# A nanobody against the helical face of a DUF1987 protein

A helical surface that mixes hydrocarbon side chains with amides, acids and lysines poses a double problem. A binder gains from shielding nonpolar groups from water, but it must compensate any polar group that it buries along the way. The target here, a DUF1987 domain-containing protein from a Bacteroidales bacterium, presents such a surface.

Target sequence: MNNLFVDATSITPRVEFSKHENIFRIEGKSLPEDVKNFYLPLIQWFDQYKLDPNPTTNLFIDLEYFNTSSSKMILIILNKIRDIQKNGYQVLVIWSYPPHDVEIEESGEEFAELLNIPFQFISKS

Starting nanobody: QVQLVESGGGLVQAGGSLRLSCTASGYISDFDVMAWYRQAPGKERELVAAIYSNGITTYADSVKGRFTISRDNTKNTVSLQMDSLKPEDTAVYYCNAATFDDDIIDVIDFWGQGTQVTVSS

Here is the predicted structure of the unmutated complex.
């Protein structure tokens, strides 16, 4: 399964998905001009990955900011993580947020409640 | 009902060229992405190339510089020009087309039945 690498820009996050290295990271800011085209490859990558996932999948989300359209796409990705768990594999979402940003932290808590999958919350210093 | 039909496969000697074509028919006419995947015997299906509605293209490292993906939105057709073919390119090639479905809040996709490409040494 091919790796997915996307370099960060001022409005789009860095993405690193590698089944072989067991790395699943989205980090930076998410304000893409075309949210569907940016996130479609990420969603399709997980749709393929979930058919034969690693025994443990730790998804690292480290977003300084994301808009409402990105939030919908993040939820779609997190649903793929829930599908992996439902098939008997271990999953963890590692949700990092700026220490003073109540909205980013609360968004992660809302996703965790909605999806009922394990989250670990990390306040960045 | 959406149907994807591939054509253009066949047998070719190493160093040769083939052009694959895939036409989508049905109620969807504006896919967010059209792509080519391939599967060799005993291996997993892999992405070869994709072309997005905004014109951005992506390629597997193993085919960069040799393959070119293009699409004709008026005919709902995606093509893959395959140059400098190698025996390791031998596979069944599948057309894939995908779009966001706002009703289910997810991606839906469709697959062709595949076309065989065989590259002899």
């Amino acid at each position: 399964m091919n790796n997915l690498f996307v370099d960060a820009t001022s409005i789009t996050p860095r993405v690193e998905f590698s089944k072989h290295e067991n790395i699943f990271r989205i980090e930076g800011k998410s304000l893409p001009e075309d949210v569907k085209n940016f996130y479609l490859p990420l969603i399709q990558w997980f749709d393929q990955y979930k058919l034969d996932p690693n025994p443990t999948t730790n998804l690292f989300i480290d977003l300084e900011y994301f808009n409402t359209s990105s939030s919908k796409m993040i939820l779609i990705i997190l649903n793929k993580i829930r599908d992996i768990q439902k098939n008997g594999y271990q999953v963890l979402v590692i949700w990092s947020y700026p220490p003073h940003d109540v909205e980013i932290e609360e968004s992660g808590e809302e996703f965790a409640e909605l999806l009922n999958i394990p989250f670990q919350f990390i306040s960045k210093s | 009902q959406v149907q994807l039909v591939e054509s253009g496969g066949g047998l070719v000697q190493a160093g040769g060229s083939l052009r694959l074509s895939c036409t989508a028919s049905g109620y969807i006419s504006d896919f967010d992405v059209m792509a080519w995947y391939r599967q060799a015997p005993g291996k997993e299906r892999e992405l070869v190339a994709a072309i997005y509605s905004n014109g951005i293209t992506t390629y597997a490292d193993s085919v960069k510089g040799r393959f070119t993906i293009s699409r004709d939105n008026t005919k709902n057709t995606v093509s893959l020009q395959m140059d400098s073919l190698k025996p390791e390119d031998t596979a069944v090639y599948y057309c894939n087309a995908a779009t966001f479905d706002d009703d289910i809040i997810d991606v839906i996709d469709f697959w062709g039945q595949g076309t065989q490409v065989t590259v002899s040494s």

Every structure here is predicted, and every verdict on binding is computed from the modelled interface rather than measured. Each variant is made from the best design so far, called the template, and compared with it. Numbering is sequential along each chain and follows no antibody scheme.

## CDR3 and the target's helices

With the swap D106Y in CDR3, the nanobody is predicted to bind far more weakly. The original aspartate forms a salt bridge with target K80, although it also lies near the negative charge of target D47. Tyrosine replaces that carboxylate with a bulky neutral ring, and the variant cannot be placed reliably on the target.

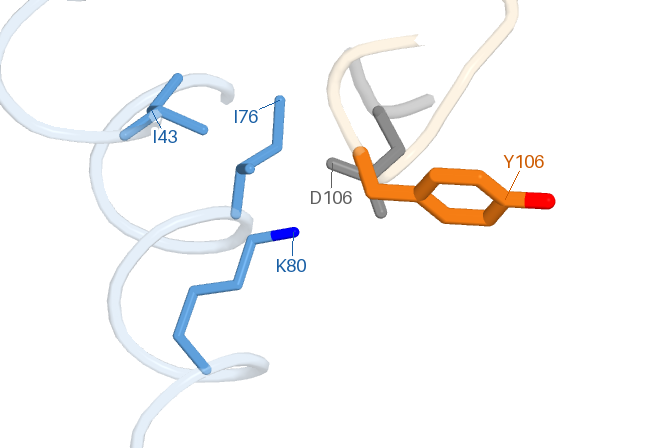
D106Y is laid onto the template's pose, with the old side chain gray, the new one orange, and target I43, I76 and K80 blue. Dashes in these pictures mark polar contacts in a single prediction; the text follows the consensus of the predictions, so the two can differ.

D106V also sends predicted affinity sharply down, again without a dependable pose. Since both an aromatic ring and a compact aliphatic group fare badly, the likely cause is the loss of the charge that pairs with target K80. The template keeps D106.

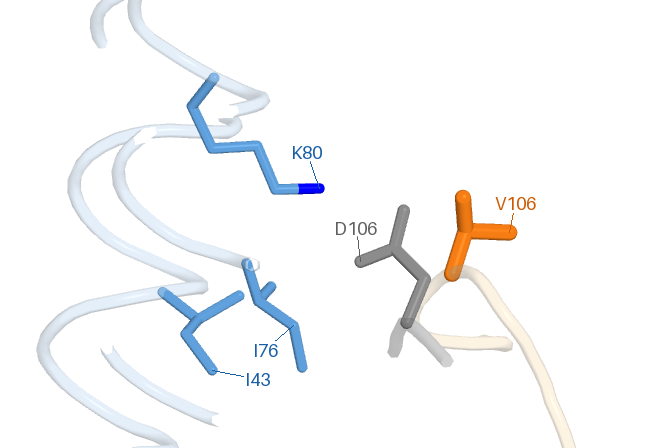
D106V is overlaid on the template's pose beside target I43, I76 and K80.

Next door, I105L is predicted to boost binding. Isoleucine rests against target K72 and I76, whereas leucine, which branches one carbon farther from the backbone, only grazes I76. These contacts do not explain the gain. The variant becomes the template.

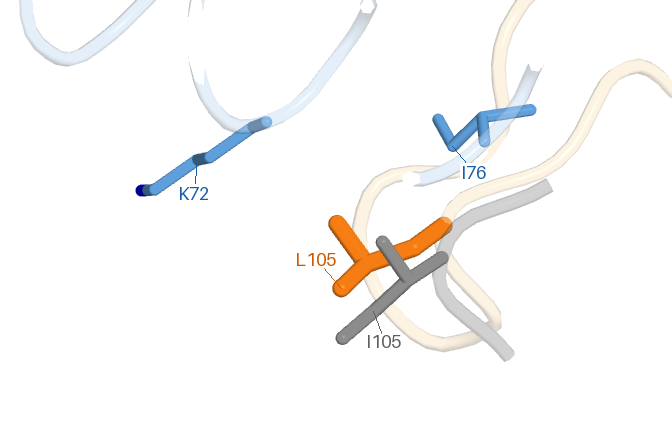
I105L is shown with target K72 and I76.

Predicted affinity falls with A98W, near the base of CDR3. Alanine just brushes target Q44, while tryptophan hydrogen-bonds to it and lies against target L40 and I43. The pose shifts, however. Binder Y37 meets target L51, and binder D61 replaces the backbone of binder L47 as a hydrogen-bond partner of target N2. Binder D106 escapes target D47 but loses its salt bridge to K80. The rearrangement seems to cost more than the indole earns.

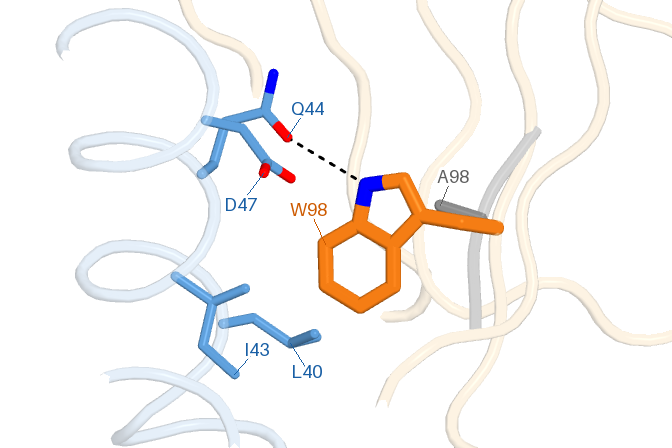
A98W is shown with target L40, I43, Q44 and D47, the old binder laid onto the new pose.

A98K is predicted to diminish binding greatly. Alanine's light contact with target Q44 gives way to a complex too uncertain to interpret. A long, charged side chain may be hard to accommodate so near target L40.

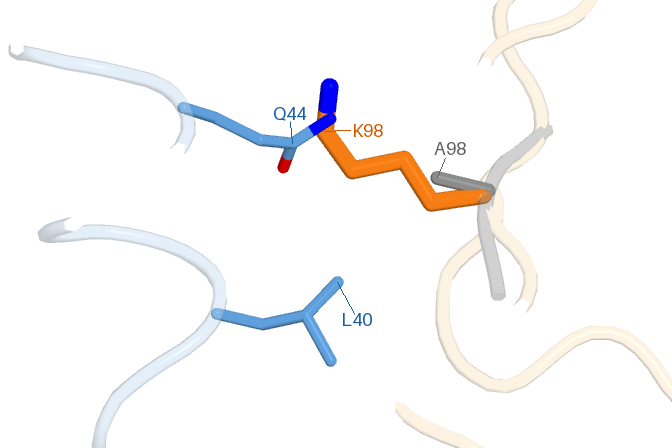
A98K is laid onto the template's pose near target L40 and Q44.

For A98T, too, predicted affinity is far lower, and no trustworthy pose emerges. Even a modest, branched replacement seems ill suited beside target Q44. Space may be limited here, though size alone cannot explain why tryptophan suffers least. Alanine stays.

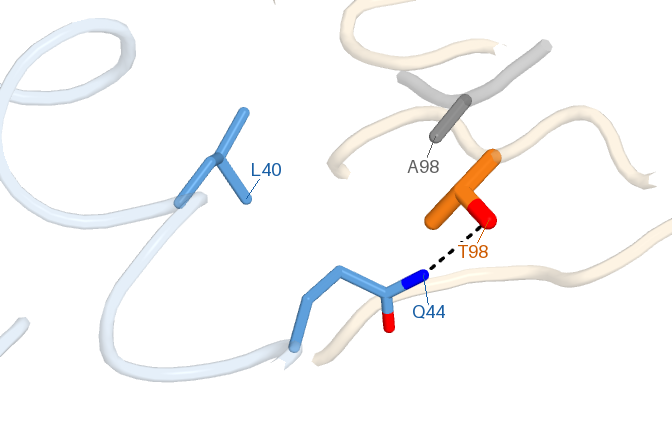
A98T appears beside target L40 and Q44.

The CDR3 variant V107N is predicted to bind much more weakly. Valine nestles against target L40 and I43, while the asparagine variant has no reliable placement. The two side chains are similar in size, which points to polarity: an amide gives up water without finding hydrogen-bond partners on hydrocarbon. V107 is retained.

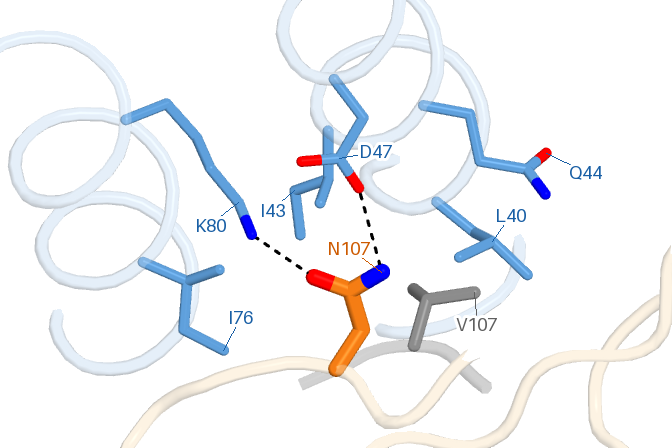
V107N is shown among target L40, I43, Q44, D47, I76 and K80.

## CDR1, CDR2 and the surface around target N37

Predicted affinity rises with I56R in CDR2. Isoleucine has no consistent contact with the target, but the longer arginine hydrogen-bonds to target N37, and binder N54 settles against the same residue. A polar group with enough reach plausibly accounts for the gain. R56 joins L105 in the template.

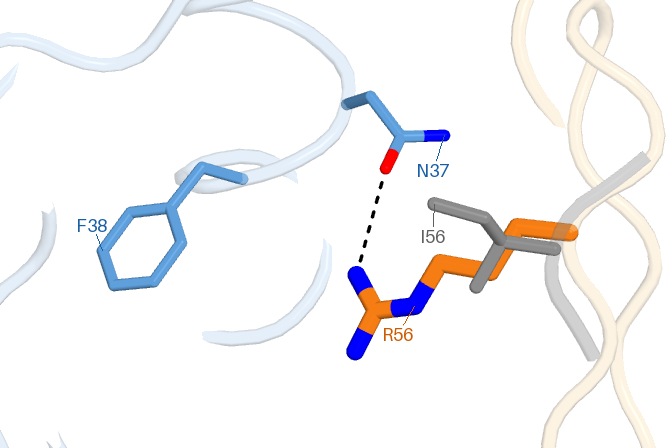
I56R is shown with target N37 and F38.

With V33G in CDR1, the nanobody is predicted to bind more tightly. Valine only skims target Q44, and glycine only skims target L40, so the notable changes lie elsewhere. Binder S53 gains hydrogen bonds to target N37 through backbone and side chain, and binder E44 bonds to the backbone of target M1, while binder D32 leaves target L40. Removing the side chain may let the neighbouring loops seat differently. G33 is carried forward.

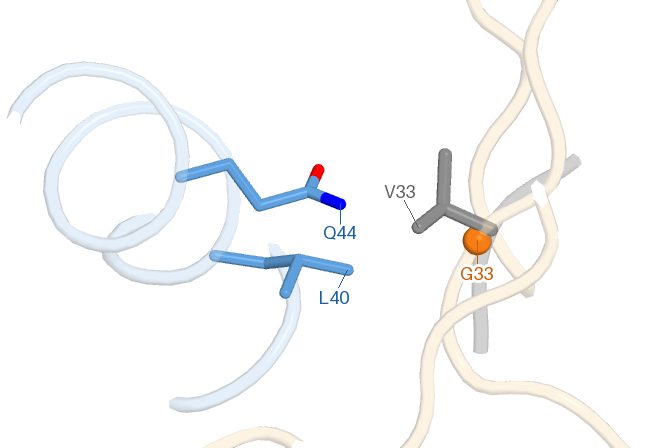
V33G appears with target L40 and Q44.

R56Y leaves predicted affinity about the same. Arginine hydrogen-bonds to the backbone of target N37, whereas tyrosine finds no lasting partner. Binder Y52 gains contact with N37, while binder E44 loses its bond to target M1 and binder L105 parts from target L75. The arginine's bond thus appears dispensable in this template, perhaps because S53 now also holds N37. The template keeps R56.

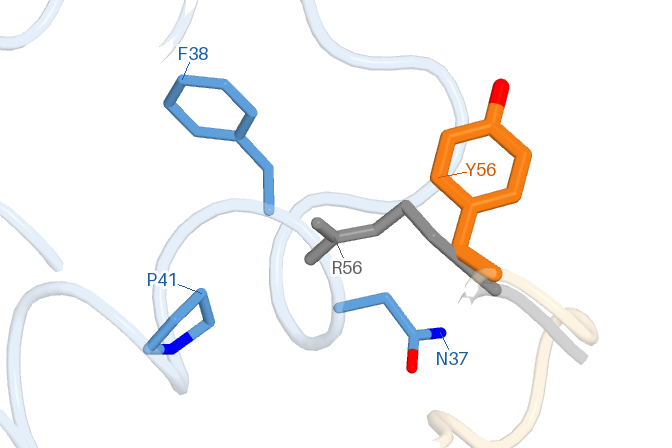
R56Y is shown near target N37, F38 and P41.

## CDR3 and the surface around target M73

F100M, in CDR3, is predicted to diminish binding. The phenyl ring lies against target K36, L40, I43, M73 and I76. Methionine keeps these contacts except for I76, and binder L105 loses touch with target L75. A new salt bridge from binder D102 to target K36 does not make up the difference. A flexible thioether probably fills this space less well than a broad ring, and F100 stays.

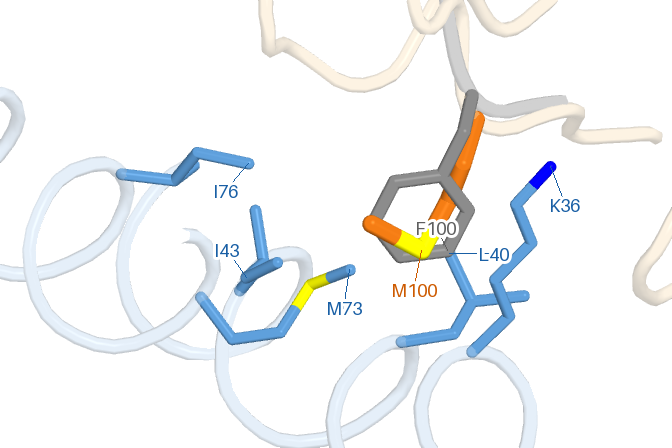
F100M is shown among target K36, L40, I43, M73 and I76.

Predicted binding is essentially unchanged by D102F in the same loop. Aspartate makes only glancing contact with target K36, while phenylalanine leans on both K36 and target M73. Binder D32 also comes against K36 and forms a salt bridge with it. The added contacts bring no clear benefit, and the swap is not kept.

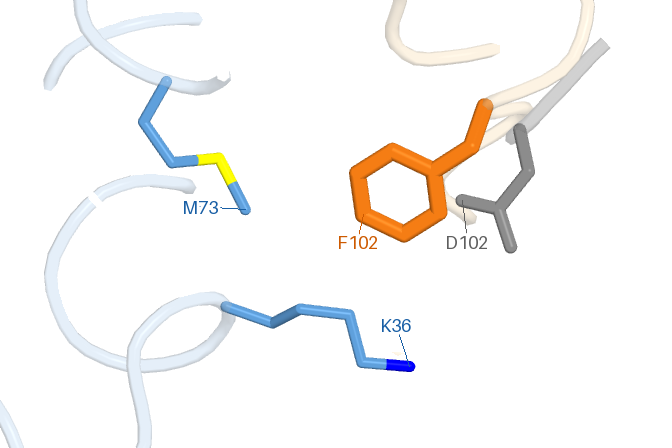
D102F appears beside target K36 and M73.

L105I restores the starting residue, and predicted affinity holds about level. In this template, leucine sits against target L75 and I76, while isoleucine meets target K72 and I76. Leucine's earlier advantage apparently depends on the rest of the design. It remains in the template.

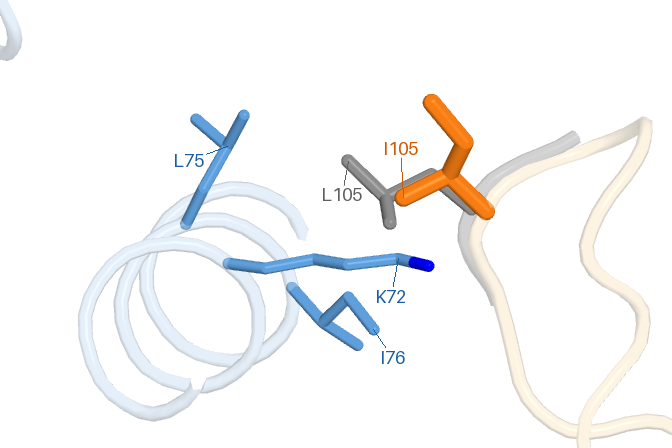
L105I is shown with target K72, L75 and I76.

## CDR2 and target P41

Predicted affinity falls steeply with Y52K in CDR2. Tyrosine covers target L40 and P41, whereas lysine lies along target N37 and hydrogen-bonds to its backbone. Aromatic faces pair well with proline rings and leucine side chains, and a flexible cation seems a poor substitute despite its new bond. Y52 stays.

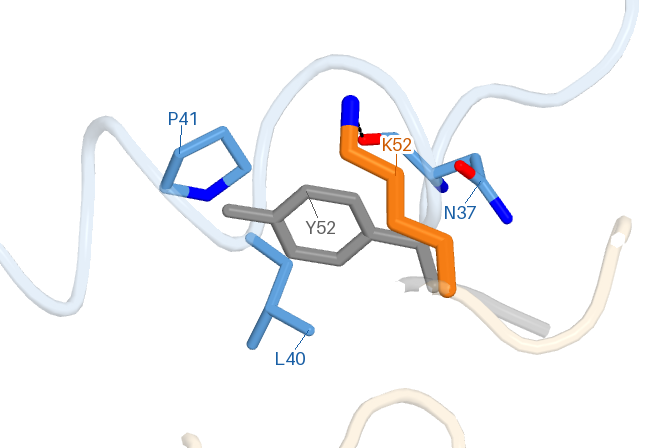
Y52K is shown with target N37, L40 and P41.

## CDR3 and target I76

The F100A variant is predicted to bind more weakly. Of the ring's target partners, alanine retains only K36, to which it adds a backbone hydrogen bond. Binder D32 and D102 also engage K36, and binder N54 gains a bond to target N37. Meanwhile, hydrogen bonds from binder E44 and L47 to the target's N-terminus disappear, as does the one from the binder's S53 backbone to N37. As with methionine, new polar contacts apparently cannot replace the ring's nonpolar coverage, and the template is unchanged.

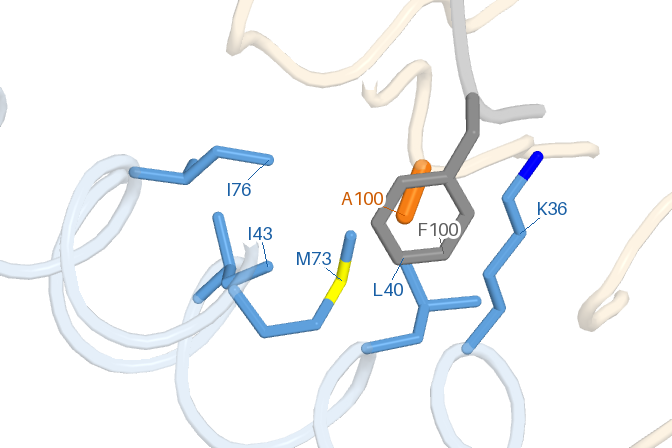
F100A appears among target K36, L40, I43, M73 and I76.

L105V makes little difference to predicted affinity. The shorter valine gives up target L75 but keeps target I76, the contact common to all the aliphatic residues tried here. Leucine is retained.

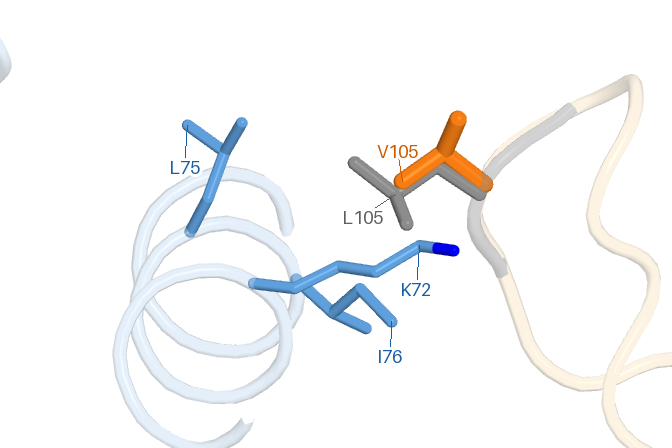
L105V is shown beside target K72, L75 and I76.

## The whole interface

The best design carries V33G, I56R and I105L. It is predicted to bind far more tightly than the starting nanobody, and its interface is modelled with confidence.

Final sequence: QVQLVESGGGLVQAGGSLRLSCTASGYISDFDGMAWYRQAPGKERELVAAIYSNGRTTYADSVKGRFTISRDNTKNTVSLQMDSLKPEDTAVYYCNAATFDDDILDVIDFWGQGTQVTVSS

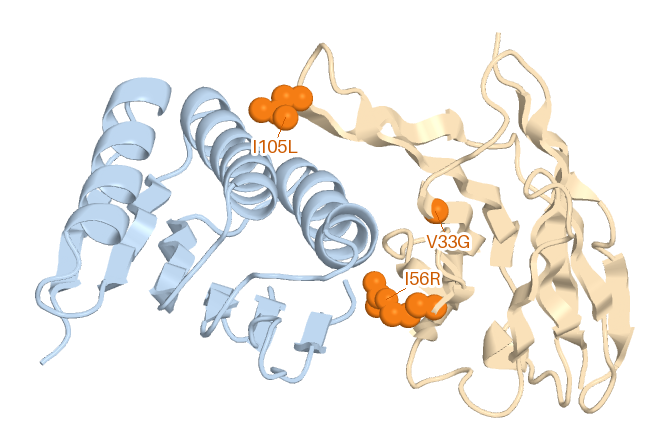
The final complex shows the target in pale blue and the binder in pale orange, with side chains that differ from the start as orange spheres.

The predictions favor a binder that covers target L40, P41, I43, M73 and I76 with nonpolar groups: aromatic rings at binder positions 52 and 100, valine at 107 and a small alanine at 98. Beside this patch they favor aspartate at 106, paired with target K80 despite the nearby target D47. Glycine is preferred to valine at 33, probably for indirect reasons.

Polar contacts complete the modelled interface. Binder S53, N54 and R56 converge on target N37, binder N96 and D109 hydrogen-bond to target Q44, and framework residues 44 to 47 reach target M1, N2, K19 and Q48. Of these binder positions only 56 is varied, and in the final design tyrosine serves about as well as arginine. Likewise, position 102 accepts aspartate or phenylalanine, and 105 accepts leucine, isoleucine or valine.

The predictions disfavor enlarging A98, removing the charge of D106, trading away the ring of F100, or putting an amide at 107 or a lysine at 52. New polar contacts are not expected to repay the loss of hydrophobic cover on this site.